# Reshaping a minibinder against a Lentimonas protein

We begin with a minibinder of 68 residues, sitting strand against strand on an unannotated protein from an unclassified Lentimonas. The target sequence may be a single domain of that protein. Every structure and binding effect we discuss is computed, and none has been measured.

Here is the target: MTGTLQRAGESIALEGVAWMDHEISSSQLGSELEGWDWTAIQLDDGTEVKAYRLRGPSEQSDPWSAVYWIDADAQVTSVYAKDFTWEALDRWRSPDTDVVYPTRVRIRAMHPTTGTECIYELRPLLAKQEFIGNDAENAYWEGACEVFNAAGERIGVAYLELAGYSGGLSGKLN

And here is the starting design: ETILTLESPDFSVVFDDDTGRAKVKTPVKGDFTLLAALRPTNSSGDPNDVYILRVVKEGDKATGVLLN

Predicted starting complex, target first:
Amino acid sequence: MTGTLQRAGESIALEGVAWMDHEISSSQLGSELEGWDWTAIQLDDGTEVKAYRLRGPSEQSDPWSAVYWIDADAQVTSVYAKDFTWEALDRWRSPDTDVVYPTRVRIRAMHPTTGTECIYELRPLLAKQEFIGNDAENAYWEGACEVFNAAGERIGVAYLELAGYSGGLSGKLN
Amino acid sequence: ETILTLESPDFSVVFDDDTGRAKVKTPVKGDFTLLAALRPTNSSGDPNDVYILRVVKEGDKATGVLLN
């Protein structure tokens, strides 16, 4: 993807990546949950990984939390809540809303076909990727990340969404 | 005035930072959220900068925020 930022009579050439999300995520995630975290990972090898951490009361992981691997042949493999972990490695406090988001994340899963442990560490490209609706109680974090393996090598890029932390249970727990 | 233009095989965007309005050309139908992460590639830009554009389309209206 290419772009141009035109400002003050200057033209800055840009390159980058983009994600487009539409309707299906909102219909599946809006029930009795207190929040949700999800990611769409594009690995450099052409594999896509989608992971969902659905948060119930008291930070309990909902049983429908899942990791999906989508290979280059569009074959899908999945594991559910008991077979992967979603761990916050670092947090970011918004200067605008005072909401605290777990913006550095490690996802660990045993791939059910290969039997290998997969580790995806998401690191935000910018800390400040918060979006505010009508007020601070409608704030969520939605950001571009780079993805690293256990050895600290960059293996891809990701989109990360952290919702339900504004005024909610997660912002109270530090 | 600040205008951000994006081009890819799947979409194009013209975003006006002064108004927060976007024009998005895409085969995707319905509502969507688009997030783009961009870095400068010419001498007019600081190579350490990262630009994040988020566009939300709801109905026939697309609006966004540009972060740096």

Two binder strands make backbone hydrogen bonds to the target. The first strand pairs with target Thr2, Thr4 and Gln6, and the fourth with target Glu15, Val17, Trp19 and Asp21. Side chains from the fifth strand reach across to target Leu126, Phe131 and Glu142. At each step we make one mutation in the binder and compare the result with the running best.

## 1. L67F

We try L67F, in the loop at the binder's tail, and computed binding holds steady. Leucine rests against target Gln129 and Phe131. The larger phenylalanine keeps Gln129 but trades Phe131 for Lys128, and binder Val65 also loses touch with Phe131. This looks like an exchange of comparable surfaces, and we keep leucine.

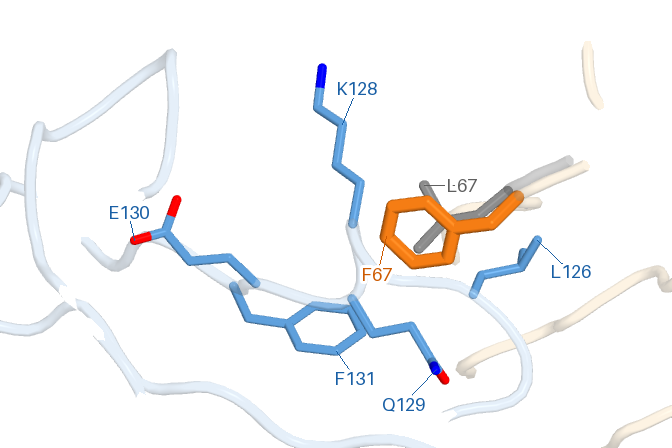
L67F beside target Lys128, Gln129 and Phe131, with the old side chain gray, the new one orange and target residues blue. Here and below, any dashes link polar atoms that lie close in one sampled model; the discussion ignores those that don't recur across predictions.

## 2. L66I

Next door, on the sixth strand, L66I leaves the modelled interface about as good as before. The two side chains are greasy isomers, and each only grazes target Leu5. With so little contact, the position of the branch probably matters little. Leucine stays.

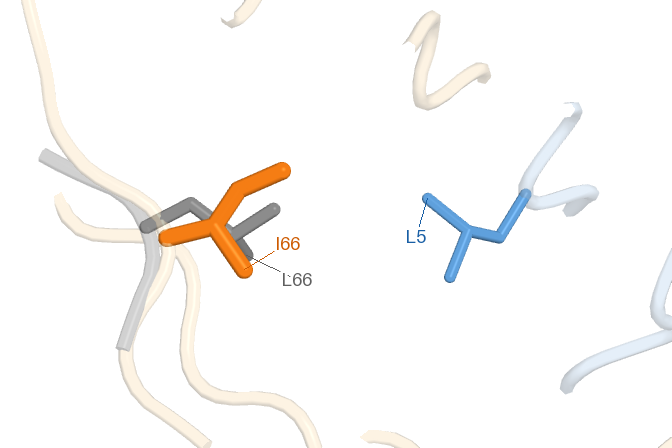
L66I with target Leu5.

## 3. F32L

On the fourth strand, the predicted effect of F32L is neutral. The aromatic ring lies against target Met20 and His22, whereas the smaller leucine reaches only Met20. We might infer that the histidine contact adds little, provided something nonpolar still meets the methionine. The running best keeps phenylalanine.

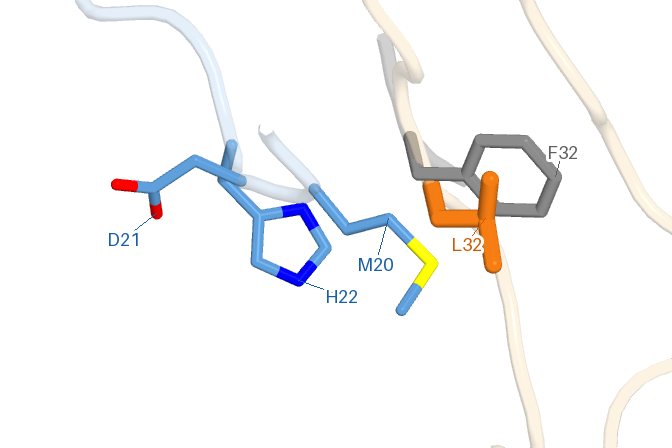
F32L next to target Met20, Asp21 and His22.

## 4. N42L

With N42L, in the loop after the fourth strand, the design is predicted to bind about equally well. Asparagine hydrogen-bonds to the backbone of target Ser11 and Ala13 and touches Ile12 and Ala13. Leucine has no lasting contact at all. Perhaps those loop bonds gain little over bonds to water. We stay with asparagine.

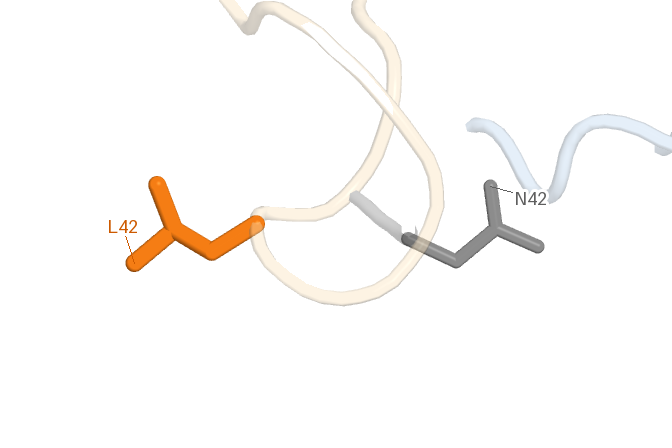
N42L, with the old binder laid onto the new pose and no target residue near enough to draw.

## 5. T33H

Back on the fourth strand we make T33H, and computed binding goes up. Threonine offers a backbone hydrogen bond to target Asp21. Histidine preserves it and adds hydrogen bonds to target Tyr140 and Glu142. Its ring reaches farther and can both donate and accept, which plausibly suits this polar pair.

Nearby, binder Arg54 gains a bond to the backbone of target Glu130, and binder Val56 meets target Phe131. Binder Asn42 loses its hydrogen bonds, which fits the suggestion that they are dispensable. We carry His33 forward.

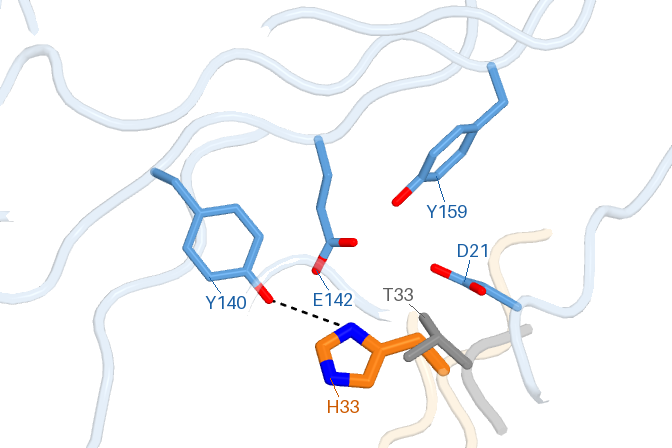
T33H among target Asp21, Tyr140, Glu142 and Tyr159.

## 6. L35F

Two residues along the strand comes L35F, and the modelled interface deteriorates. Leucine nestles against target Gly143, Ala144 and Tyr159, with its backbone bonded to Trp19. Phenylalanine keeps all of that and also presses against target Trp19 and Glu142.

But notice the neighbours: binder His33 loses its hydrogen bond to target Glu142, and binder Ile52 comes away from target Leu126. The ring may be too bulky to fit without disturbing them. We retain leucine.

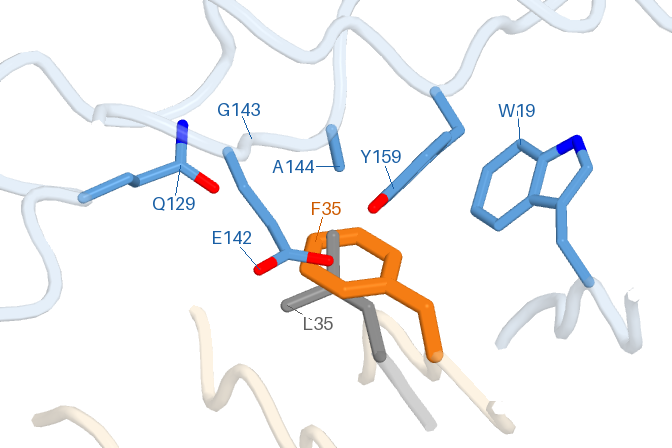
L35F with target Trp19, Glu142, Gly143, Ala144 and Tyr159.

## 7. P40K

At the far end of the fourth strand, P40K has a negative predicted effect. Proline's compact ring sits against target Ile12 and Leu14, while lysine holds only Ile12. Binder Thr41 loses some packing too, and the salt bridge from binder Arg54 to target Glu142 disappears. A flexible, charged side chain seems a poor match for this nonpolar spot, so proline remains.

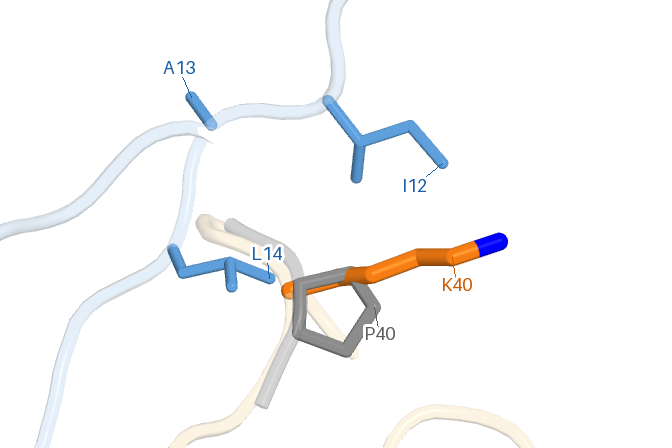
P40K alongside target Ile12, Ala13 and Leu14.

## 8. R54T

We move to the fifth strand for R54T, and computed binding goes down. Arginine lies against target Phe131 and Glu142, forms a salt bridge with that glutamate, and hydrogen-bonds to the backbone of target Glu130. Threonine, short and uncharged, merely brushes Phe131 and Glu142. Both reach and charge probably matter, though this step cannot separate them. Arginine stays.

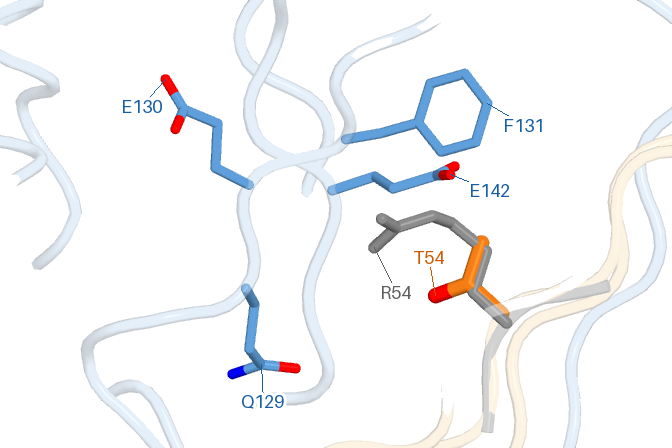
R54T facing target Gln129, Glu130, Phe131 and Glu142.

## 9. L38M

The design with L38M, on the fourth strand, is predicted to bind better. Leucine and methionine touch the same target residues, Met1, Leu14 and Glu15, so the contacts do not explain the gain. An unbranched, more pliable chain may settle more comfortably on that surface, but that is conjecture. Met38 joins His33 in the running best.

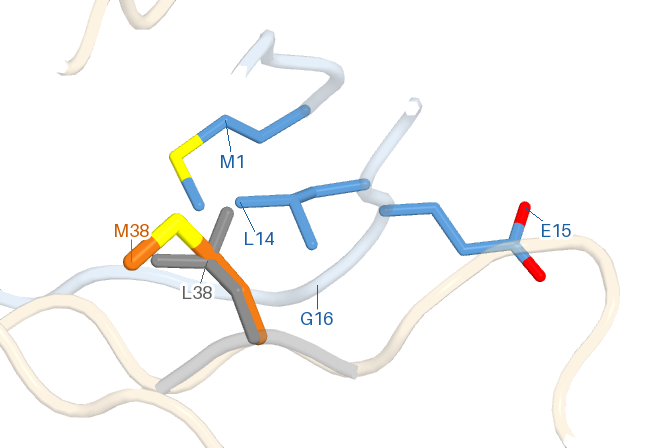
L38M against target Met1, Leu14, Glu15 and Gly16.

## 10. L34K

Staying on this strand, we try L34K, and the predicted effect is negative. Leucine contacts target Met20, and lysine extends across Ala18 and Trp19 as well. Meanwhile binder Phe11 loses target Met1 and Ala18, and binder Thr26 loses target Met20. One reading is that lysine brings a charge into a hydrophobic cluster and unsettles its packing. We keep leucine.

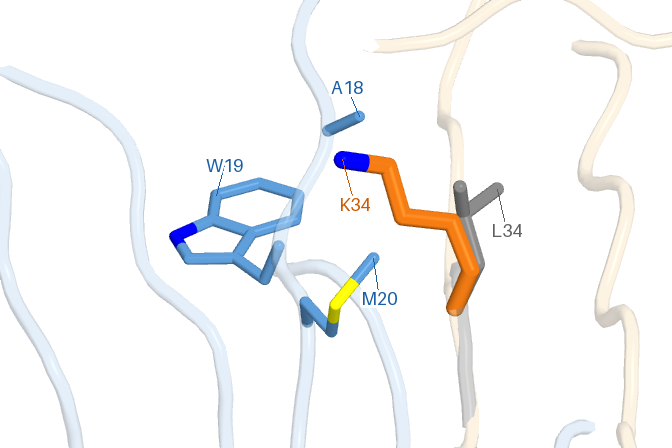
L34K near target Ala18, Trp19 and Met20.

## 11. A36S

When A36S adds a hydroxyl in the middle of the fourth strand, the design is predicted to bind worse. Alanine touches target Met1, and serine touches both Met1 and Ala18. This is the same greasy face we just visited. The hydroxyl finds no hydrogen-bond partner on the target, so it probably gives up water without compensation. Alanine remains.

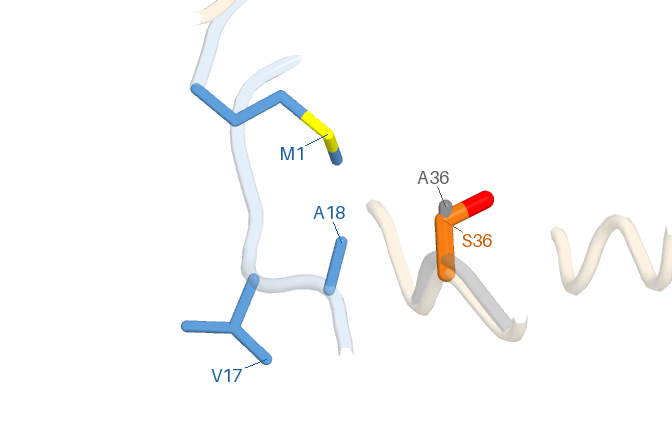
A36S with target Met1, Val17 and Ala18.

## 12. A37L

One position further we make A37L, and the modelled interface improves. Alanine contributes only a backbone hydrogen bond to target Val17. Leucine keeps that bond and reaches target Trp19, Leu125, Ala144 and Val157, while binder Ile52 also gains contact with Ala144.

Side chains alternate along a strand, so this one points the same way as binder Leu35. It appears to fill a hydrophobic hollow that a methyl group leaves vacant. We carry Leu37 forward with His33 and Met38.

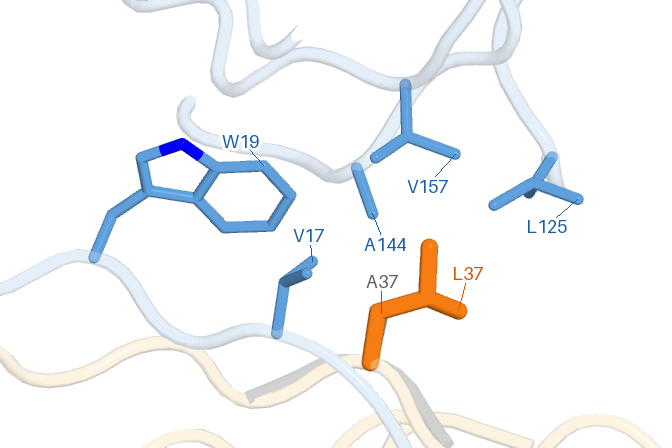
A37L among target Val17, Trp19, Leu125, Ala144 and Val157.

## 13. D31N

In the loop leading into the fourth strand, D31N leaves computed binding essentially level. Aspartate and asparagine both just skim target His22. In the starting design the aspartate lies near the like charge of target Glu23, but any repulsion left in the running best seems too weak to matter. Aspartate stays.

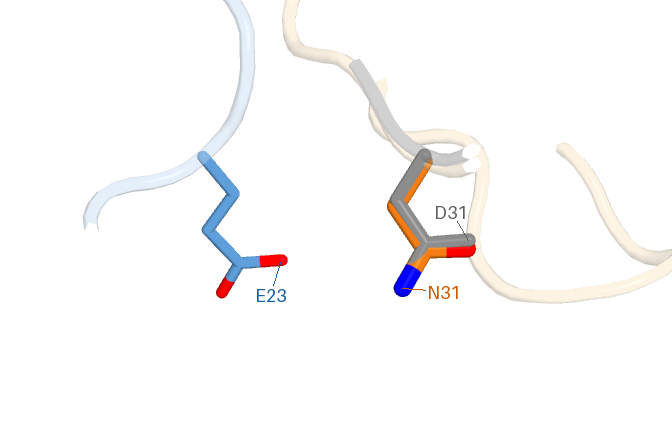
D31N and target Glu23.

## 14. S43A

For S43A, in the loop beyond the fourth strand, the predicted effect is negligible. Neither serine nor alanine makes a persistent contact with the target, so the hydroxyl apparently has no job at the interface. The running best is unchanged.

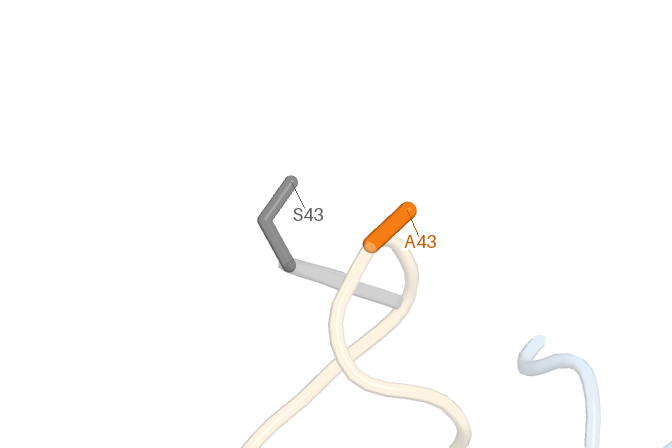
S43A, with the old binder superimposed on the new pose and no target residue within drawing range.

## 15. H33T

Now H33T restores the original residue on the fourth strand, and computed binding goes down sharply. In the running best, histidine hydrogen-bonds to target Tyr140 and Glu142 and leans on Phe131 and Glu142. Threonine gives up all of these, keeping the backbone bond to target Asp21 and finding a hydrogen bond to Glu23.

Binder Arg54 also loses its bonds to the backbone of target Gln129 and Glu130, though it gains one to Tyr140. Together with step 5, this suggests that histidine both binds directly and helps position the arginine. We keep His33.

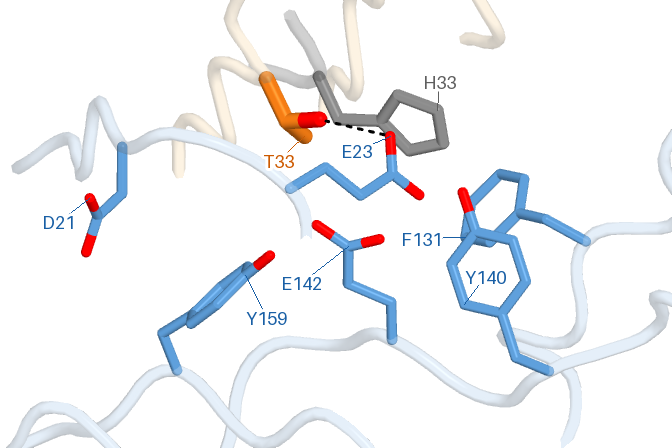
H33T with target Asp21, Glu23, Phe131, Tyr140 and Glu142.

## 16. L35P

With L35P in the same strand, the modelled interface deteriorates severely. Proline touches target Trp19 and Tyr159 but gives up leucine's contacts with Gly143 and Ala144. Binder His33 also stops packing against target Phe131 and Glu142.

A backbone hydrogen bond to target Trp19 survives. Still, proline has no amide hydrogen to donate and restricts the backbone, so strain in the strand may add to the lost packing. Leucine stays.

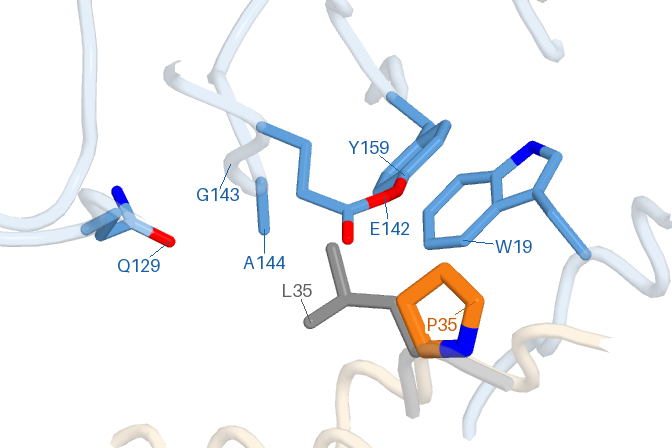
L35P beside target Trp19, Gly143, Ala144 and Tyr159.

## 17. V56M

On the fifth strand, V56M makes no appreciable difference to computed binding. Valine and methionine each rest on target Phe131, and the longer chain finds no additional partner. Either nonpolar group seems adequate here, and we continue with valine.

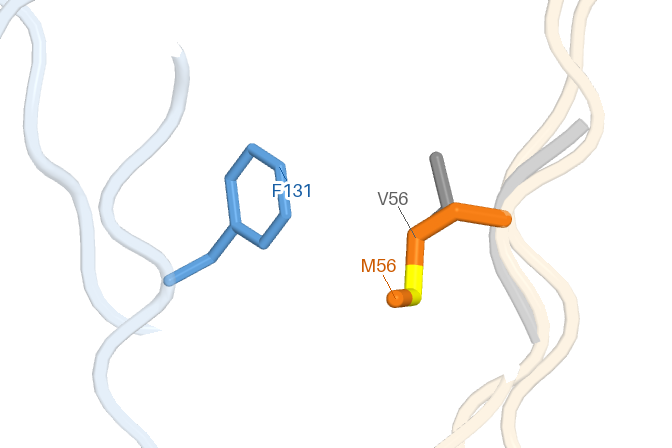
V56M against target Phe131.

## 18. L35D

We return to the fourth strand with L35D, and the design is predicted to bind far worse. Aspartate keeps the backbone bond to target Trp19 and the contact with Tyr159, but loses Gly143 and Ala144. It also puts a negative charge close to target Glu142, and binder His33 and Leu37 both lose packing.

Repulsion and the cost of burying a charge are likely causes. Since phenylalanine and proline also fall short, the site seems to favor leucine's size and shape as well as its greasiness. Leucine is retained.

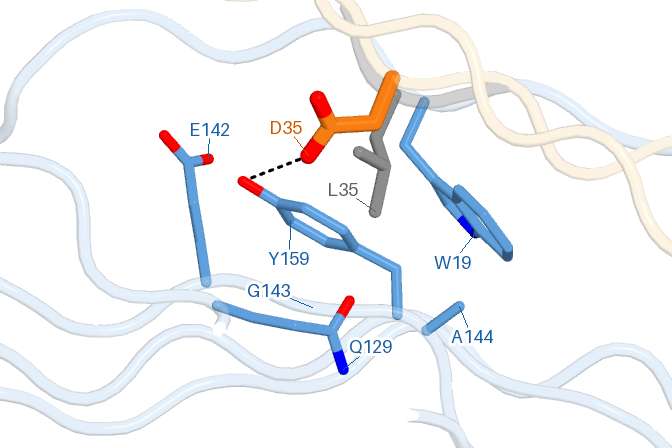
L35D among target Trp19, Glu142, Gly143, Ala144 and Tyr159.

## What this target wants

The overall best design carries T33H, A37L and L38M. It is predicted to bind far better than the starting design, and its interface is modelled with confidence.

Here is its sequence: ETILTLESPDFSVVFDDDTGRAKVKTPVKGDFHLLALMRPTNSSGDPNDVYILRVVKEGDKATGVLLN

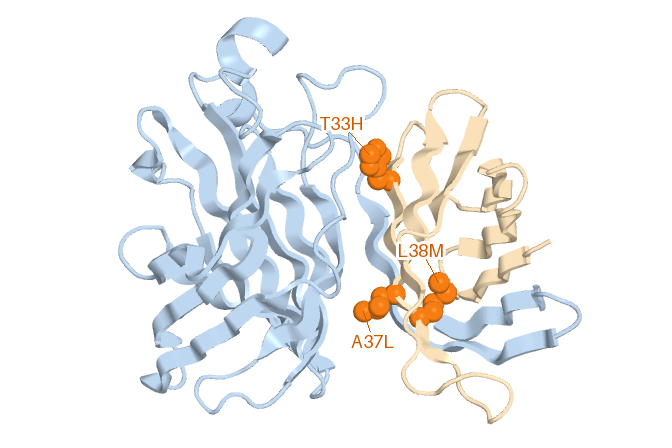
The whole final complex, with the target pale blue, the binder pale orange and the side chains changed by T33H, A37L and L38M as orange spheres.

The predictions favor a binder that pairs its first and fourth strands with the target and matches each face of the fourth strand to the surface it meets. On one face, they favor leucines at binder positions 35 and 37, covering the patch around target Trp19, Ala144 and Tyr159. Beside that patch, they favor histidine at binder position 33 and arginine at 54, polar side chains with the reach to engage target Glu142 and its neighbours. On the other face, the preference is nonpolar: binder Leu34, Ala36, Met38 and Pro40, against target Met20, Met1, Leu14 and Ile12.

The models argue against lysine at binder position 34 or 40, serine at 36, threonine at 33 or 54, and phenylalanine, proline or aspartate at 35. They are largely indifferent to the mutations tried at binder positions 31, 32, 42, 43, 56, 66 and 67. Above all, the predictions favor side chains that suit the local chemistry and leave their neighbours' key contacts in place, even over ones that touch more of the target.